Engineer: The residue that stands out at this site is an acid, an aspartate on a strand of the target with mostly greasy neighbours. The target is the ribosomal silencing factor RsfS from Bifidobacteriaceae, from a protein family that binds the large ribosomal subunit and hinders its joining with the small one. The binder is a nanobody. Both chains are numbered sequentially.

Target sequence: MAALESSVNAIRIAAAAADRLKATNCQAFDVSNLLGITDAMLIVSASNERQVLAVSEEIEKDLYLKDNKRKPISREGLELAQWVLLDFGDFVIHIMHEEAREFYRLERLWNDCPAIDLQLPEHSEDDEHSDDGDDGNNSDDGDYGYDAQNGDQESER

Starting nanobody sequence: QVQLVESGGGLVRTGGSLRLSCAASGSEFGFPRMKWYRQAPGLQREWIATIYSNGKTNYASSVEGRFTGSRENEETVYLYLNNLEPEDTAVYYCEVINLHLLESYWGQGTQVTVSS

The two are predicted to dock like this:
Amino acid sequence: MAALESSVNAIRIAAAAADRLKATNCQAFDVSNLLGITDAMLIVSASNERQVLAVSEEIEKDLYLKDNKRKPISREGLELAQWVLLDFGDFVIHIMHEEAREFYRLERLWNDCPAIDLQLPEHSEDDEHSDDGDDGNNSDDGDYGYDAQNGDQESER
Amino acid sequence: QVQLVESGGGLVRTGGSLRLSCAASGSEFGFPRMKWYRQAPGLQREWIATIYSNGKTNYASSVEGRFTGSRENEETVYLYLNNLEPEDTAVYYCEVINLHLLESYWGQGTQVTVSS
Repeated sequence: MAALESSVNAIRIAAAAADRLKATNCQAFDVSNLLGITDAMLIVSASNERQVLAVSEEIEKDLYLKDNKRKPISREGLELAQWVLLDFGDFVIHIMHEEAREFYRLERLWNDCPAIDLQLPEHSEDDEHSDDGDDGNNSDDGDYGYDAQNGDQESER
Repeated sequence: QVQLVESGGGLVRTGGSLRLSCAASGSEFGFPRMKWYRQAPGLQREWIATIYSNGKTNYASSVEGRFTGSRENEETVYLYLNNLEPEDTAVYYCEVINLHLLESYWGQGTQVTVSS
């Protein structure tokens, strides 16, 4: 059974919220074949506890504002902010401190599940390391790196 | 390791009531969802109710209005069976779900028999 379109749409909204706050390693899986547990799962990483909490709050805000006032059924992990779980019923969102993400490696457990395309806006490599060099990336595609890569972005790589 | 025990089944007359219990332990992450199913002889297992960590409960239409689920605490849920009829005769199972690892666990079941 494939995940519901509504679950996939919500996951994409949540991933975009996490991405705006610079969460990393954002991955989602269609887990609808796992005996009715949930349809879809999003996992994102944050570098510190404050960012974990900020990402979880931004996700909840965006789902409320953009997905029919959707609220989580339960929240776990907010006190320590090492692994926050937001249970929405039809989908589940994990916001993990990088250390917890590396320790548990949840995505390995779901290797056989289809990945969900998050449709995030592309980040030029310049946004992160200035093209293997020096400039800060921003959202305009006019940014170019110093690397020998032509054209721009990773789509041709 | 997760340990899960259902109890509370038994023999009851039509129109009677029972309370089933499901107690689960052994998870570092808790059990945000606990579900009830039943299986009558020769039939497929039927979902009955899902009880969430906040106490919200969803029911299958076949039992809505007659059965009530509740959560006692993080480890224990109940299923109150009211106005029982012979077609409710089945083994009743609890499933507990670890959403962190997306795993589920089942108990051994508890027999409910409704006599006419």

The acid is Asp87. What meets it at the start?

Analyst: The binder's Arg33, in CDR1, forms a salt bridge with it and hydrogen-bonds to the backbone of target Ile37 and Gly89. Around that, CDR2 lies along target Ile73 and Ser74, while CDR3 brings mostly greasy side chains to the target's strands and helices. All of this is computed: a model predicts the structures and the changes in binding, and nothing here is measured.

Engineer: Take that as the baseline. The first design is Ile97→Leu/His100→Leu, both in CDR3. Ile97 packs against target Ile37, and His100 against target Glu76, Trp83 and Leu85. What happens?

Analyst: Computed binding goes down by a large margin, so the baseline stays. Neither leucine settles into a dependable position, and the new contacts can't be read. One possible reason is that leucine at 100 lacks histidine's polar ring, which sits beside an acid and a tryptophan.

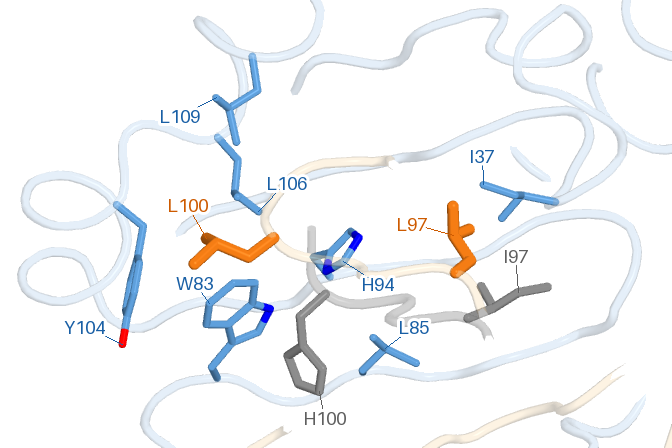
Ile97→Leu and His100→Leu laid onto the earlier design's pose, with the old side chains gray, the new ones orange and target residues including Ile37, Trp83 and Leu85 blue. Each close-up shows one of several predicted models, with close polar atoms joined by dashes; the description keeps to bonds found in a majority of the models.

Engineer: Next is Pro32→His/Arg33→Asn in CDR1. Pro32 only grazes target Ser74, Glu76 and Asp87, while Arg33 holds the contacts described above.

Analyst: This pair is expected to reduce affinity, and the baseline is kept. The model gives no trustworthy placement for either new residue. Asparagine carries no charge, so the likely cost is the salt bridge to Asp87, though the histidine changes at the same time.

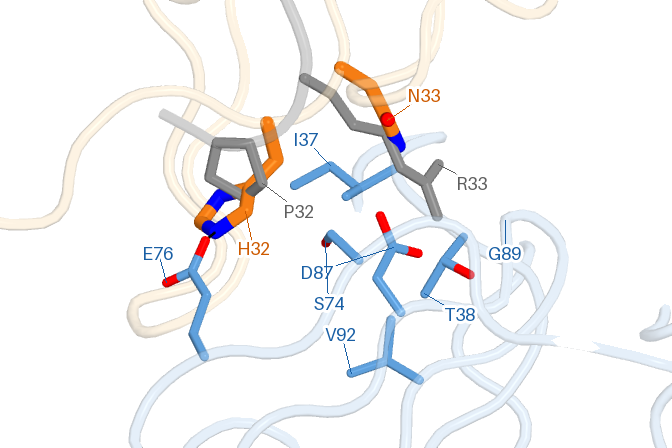
Close-up of Pro32→His and Arg33→Asn, with target residues including Ile37, Glu76, Asp87 and Gly89.

Engineer: Moving to CDR2, consider Ser53→Phe/Asn54→Arg. Ser53 hydrogen-bonds to target Ser74, and Asn54 to the backbone of target Ile73.

Analyst: Predicted binding is much reduced, which leaves the baseline in place. The new side chains have no reliable pose. Both are far larger than the small polar residues they replace, so crowding is a reasonable guess.

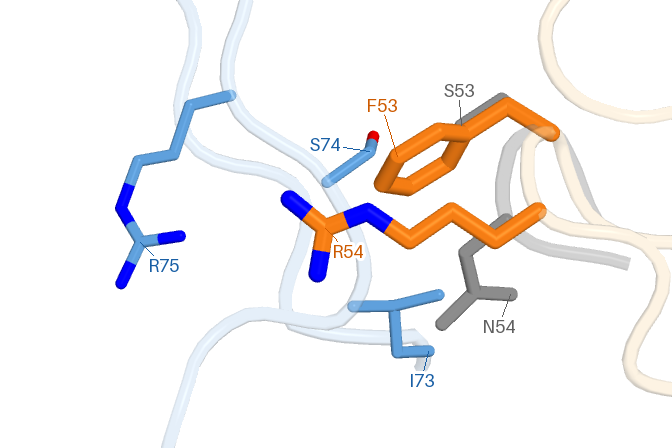
Ser53→Phe and Asn54→Arg laid onto the earlier design's pose, with target residues Ile73, Ser74 and Arg75.

Engineer: What about Arg33→Tyr/Ser104→Gln? Arg33 has its salt bridge and backbone hydrogen bonds, and Ser104, in CDR3, has no steady contact with the target.

Analyst: A large drop in computed binding follows, and the baseline doesn't change. Where the tyrosine and glutamine would sit is unclear. Tyrosine is polar but uncharged, so it probably can't replace arginine opposite Asp87.

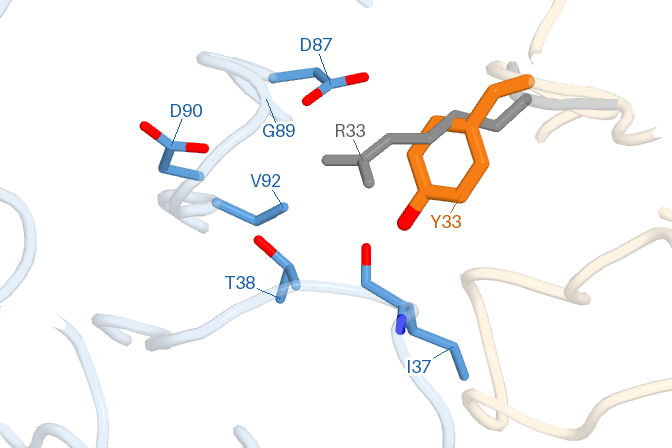
Arg33→Tyr laid onto the earlier design's pose, with target residues including Ile37, Asp87, Gly89 and Asp90.

Engineer: Now Ile97→Phe/Leu99→Phe. Ile97 packs on target Ile37, and Leu99 on target Leu85, Asp87 and Val92.

Analyst: Computed binding goes down sharply here too, so the baseline holds. Neither phenylalanine is placed with confidence. Both substitutions stay greasy but add bulk, which this part of the surface may not accommodate.

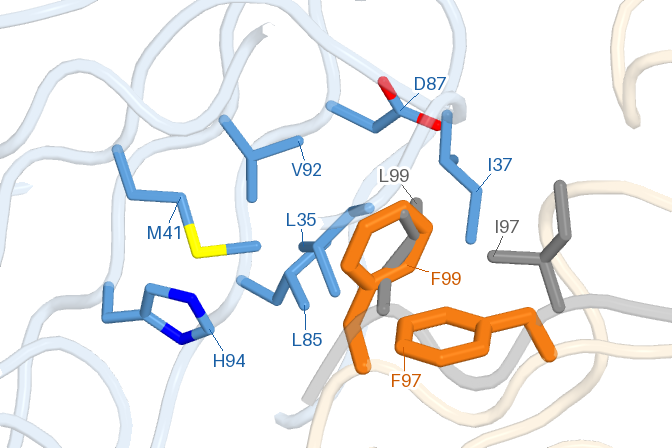
Close-up of Ile97→Phe and Leu99→Phe, with target residues including Ile37, Leu85, Asp87 and Val92.

Engineer: Pro32→His comes back in the next design, this time as Pro32→His/Arg33→Met. The old contacts are the same: a light touch from Pro32, and the salt bridge and hydrogen bonds from Arg33.

Analyst: Predicted binding is reduced, and the baseline remains. Again the contacts of the new pair can't be resolved. Methionine is long but uncharged, so length alone would not be expected to satisfy Asp87.

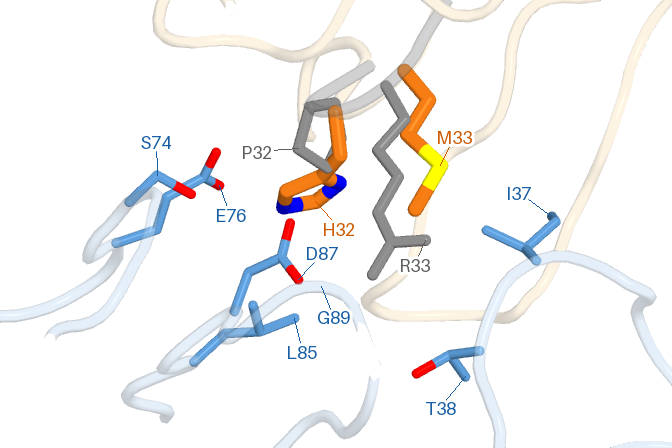
Close-up of Pro32→His and Arg33→Met, with target residues including Ile37, Glu76, Asp87 and Gly89.

Engineer: Back in CDR3, what does His100→Ser/Leu102→Phe do? His100 packs on target Glu76, Trp83 and Leu85. Leu102 reaches into a greasy patch of target Val31, Leu34, Ile37, Met41 and Trp110.

Analyst: It is expected to reduce affinity greatly, so the baseline is unchanged. No dependable contacts emerge for either residue. Serine is probably too small to cover what histidine covers, but phenylalanine's share can't be separated out.

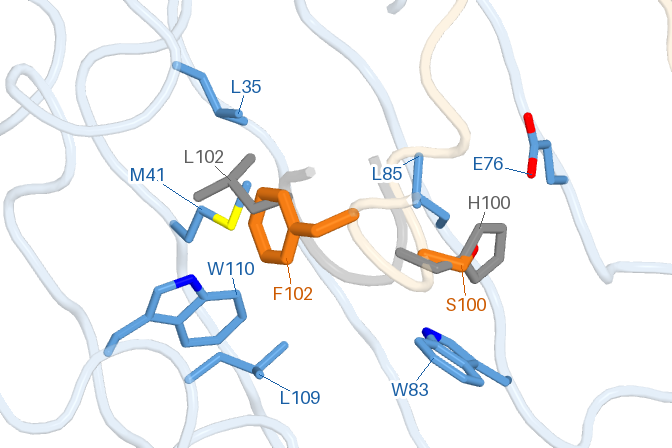
Close-up of His100→Ser and Leu102→Phe, with target residues including Met41, Glu76, Trp83 and Trp110.

Engineer: And Phe29→Thr/Arg33→Tyr, both in CDR1? Phe29 packs on target Trp83, and Arg33 is the partner of Asp87.

Analyst: By a wide margin, predicted binding is reduced, and the baseline stands. The model can't fix either new side chain in place. The design gives up an aromatic contact and a positive charge together, and the charge is the likelier loss to matter.

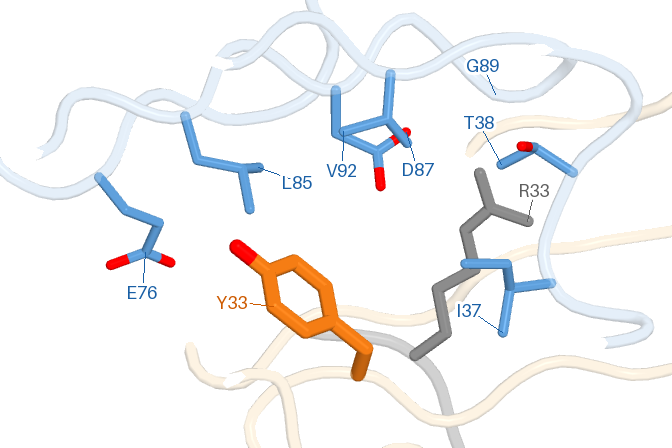
Close-up of Arg33→Tyr, with target residues including Ile37, Glu76, Asp87 and Gly89.

Engineer: Then His100→Tyr/Leu101→Asn. His100 has its contacts with target Glu76, Trp83 and Leu85, and Leu101 brushes target Trp83, Leu106 and Leu109.

Analyst: Computed binding goes down, and the baseline is retained. The new contacts are too uncertain to describe. Tyrosine keeps a polar ring but is bigger than histidine, while asparagine puts a polar group among greasy neighbours; either could be at fault.

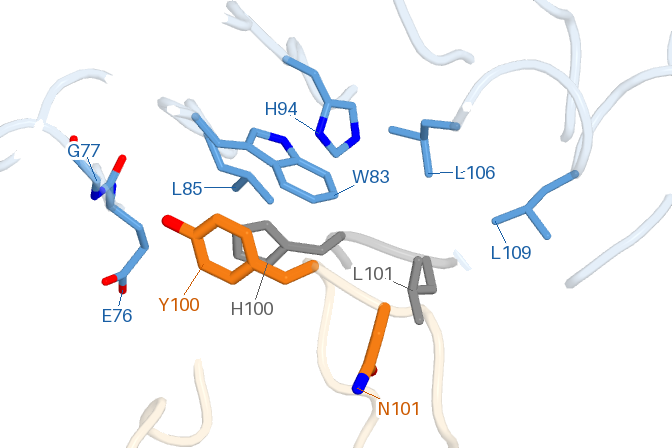
Close-up of His100→Tyr and Leu101→Asn, with target residues including Glu76, Trp83, Leu106 and Leu109.

Engineer: The next design is Lys56→Arg/Leu102→Tyr. Lys56, in CDR2, has no steady contact, and Leu102 fills the greasy patch around target Ile37, Met41 and Trp110.

Analyst: Predicted binding is improved, and this design becomes the new baseline. Arg56 forms a salt bridge with target Asp90. Tyr102 packs on target Leu35, Met41, His94, Leu106 and Trp110 and hydrogen-bonds to His94. Asn54 gains packing on Ile73, while Phe29 loses Trp83. Tyrosine plausibly suits a pocket that is greasy with a polar edge, but the two substitutions arrive together and can't be credited separately.

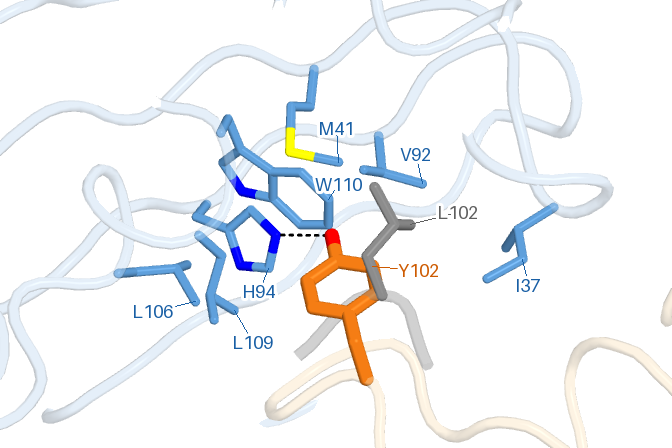
Close-up of Leu102→Tyr, with target residues including Ile37, Met41, His94 and Trp110.

Engineer: On that baseline, consider Arg33→Ser/Arg56→Tyr. Arg33 still has its salt bridge to Asp87 and its backbone hydrogen bonds, and now packs on Ile37 too. Arg56 pairs with Asp90.

Analyst: Computed binding goes down a long way, so the Arg56/Tyr102 baseline stays. Neither replacement has a clear position. Two positive charges facing two target acids are gone, which is the simplest explanation.

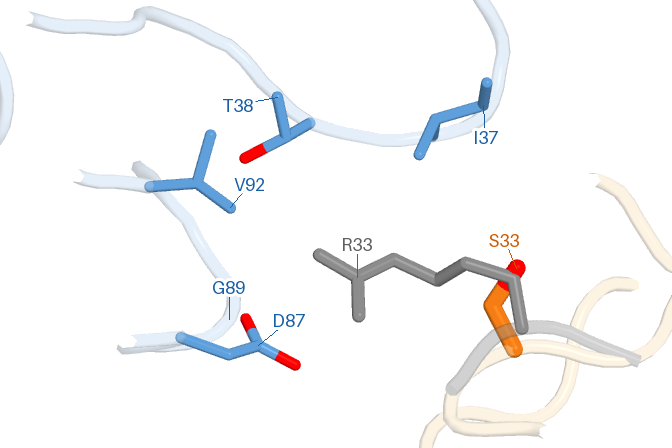
Arg33→Ser laid onto the earlier design's pose, with target residues including Ile37, Asp87 and Gly89.

Engineer: Does Arg33→His/Arg56→Thr behave differently? The same two arginines, with the same contacts, are replaced.

Analyst: It doesn't: the pair is expected to reduce affinity strongly, and the baseline is kept. This time the contacts are legible. His33 hydrogen-bonds to Asp87 but shows none of arginine's backbone hydrogen bonds, and Thr56 touches nothing steadily. One surviving link to the acid seems not to be enough.

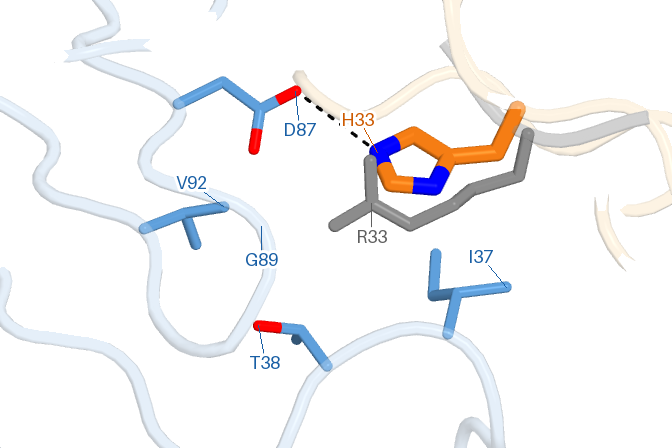
Close-up of Arg33→His, with target residues including Ile37, Asp87 and Gly89.

Engineer: Ser53→Gln/Arg56→Leu leaves Arg33 alone. In this baseline Ser53 merely skims target Ile73 and Asp87, and Arg56 pairs with Asp90.

Analyst: Predicted binding is reduced, and the baseline doesn't move. Gln53 actually gains a hydrogen bond to Ser74 and packs on it, and Arg33 adds packing on Gly89. Leu56, however, has no steady contact, and Tyr102 loses Leu106. The missing charge pair with Asp90 may outweigh the gains.

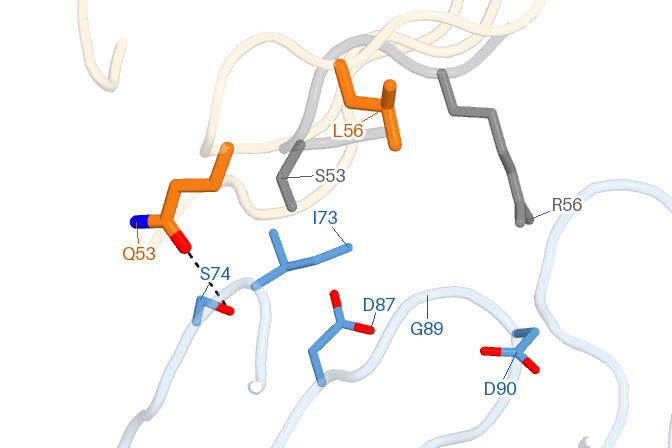
Close-up of Ser53→Gln and Arg56→Leu, with target residues including Ile73, Ser74, Asp87 and Asp90.

Engineer: Now Arg33→Phe/Lys35→Gly. Arg33 has the contacts already listed, and Lys35 lightly touches target Gly36.

Analyst: There is a large fall in computed binding, and the baseline survives. The model offers no firm pose for the new residues. Phenylalanine is greasy and uncharged, a poor expected match for Asp87; the effect of glycine can't be told apart.

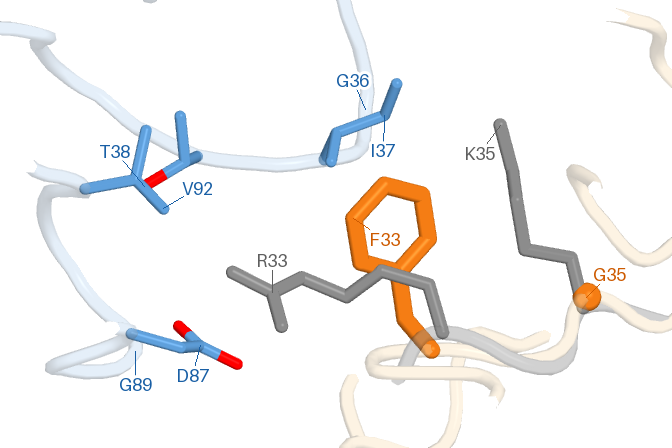
Arg33→Phe and Lys35→Gly laid onto the earlier design's pose, with target residues including Gly36, Ile37, Asp87 and Gly89.

Engineer: Pro32→Asn/Ser53→Thr keeps both arginines. Pro32 has slight contact with Asp87, and Ser53 with Ile73 and Asp87.

Analyst: Predicted binding is improved, and this design replaces the baseline. Asn32 hydrogen-bonds to target Glu76, and Thr53 packs on target Ser74, although Leu99 loses its packing on Leu85. Small polar side chains probably suit this polar stretch of strand, but which substitution contributes more is unknown.

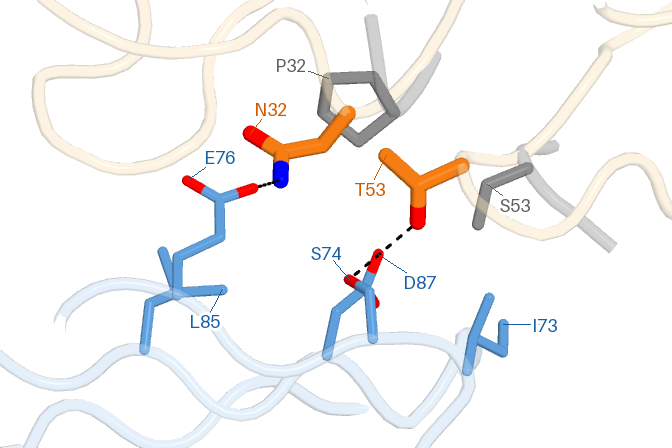
Close-up of Pro32→Asn and Ser53→Thr, with target residues including Ser74, Glu76 and Asp87.

Engineer: Which design is best overall, and how does it compare with the start?

Analyst: This last one, carrying Asn32, Thr53, Arg56 and Tyr102. Its predicted binding is far better than the start's, though the modelled interface earns only moderate confidence.

Final nanobody sequence: QVQLVESGGGLVRTGGSLRLSCAASGSEFGFNRMKWYRQAPGLQREWIATIYTNGRTNYASSVEGRFTGSRENEETVYLYLNNLEPEDTAVYYCEVINLHLYESYWGQGTQVTVSS

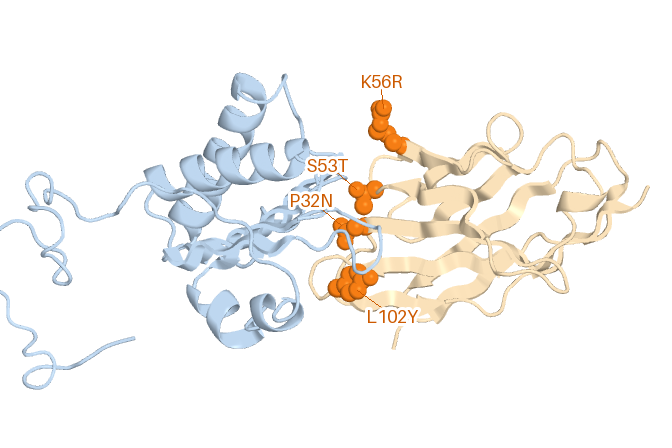
The whole final complex, with the target pale blue, the binder pale orange and the side chains that differ from the start as orange spheres.

Engineer: So what does this target want from a binder?

Analyst: The predictions favor arginine at 33 above all. Every neutral replacement there, and histidine too, accompanies a drop, though always alongside a second substitution. Near Ser74 and Glu76, they favor small polar side chains: asparagine at 32 and threonine at 53, rather than bulky phenylalanine at 53.

In CDR3, histidine at 100 is worth keeping against Glu76, Trp83 and Leu85, since leucine, serine and tyrosine all appear in weaker predicted designs. Medium-sized greasy residues at 97 and 99 look safer than phenylalanine. Tyrosine at 102 suits the patch around Leu35, Ile37 and Trp110.

Arginine at 56 is a softer lesson: designs that lose it do worse, but its salt bridge to Asp90 isn't among the final design's main contacts. What to avoid, then, is giving up positive charge opposite Asp87, or forcing bulk into the close-fitting parts of CDR2 and CDR3. Because the substitutions come in pairs, each of these remains a lean, not a proof.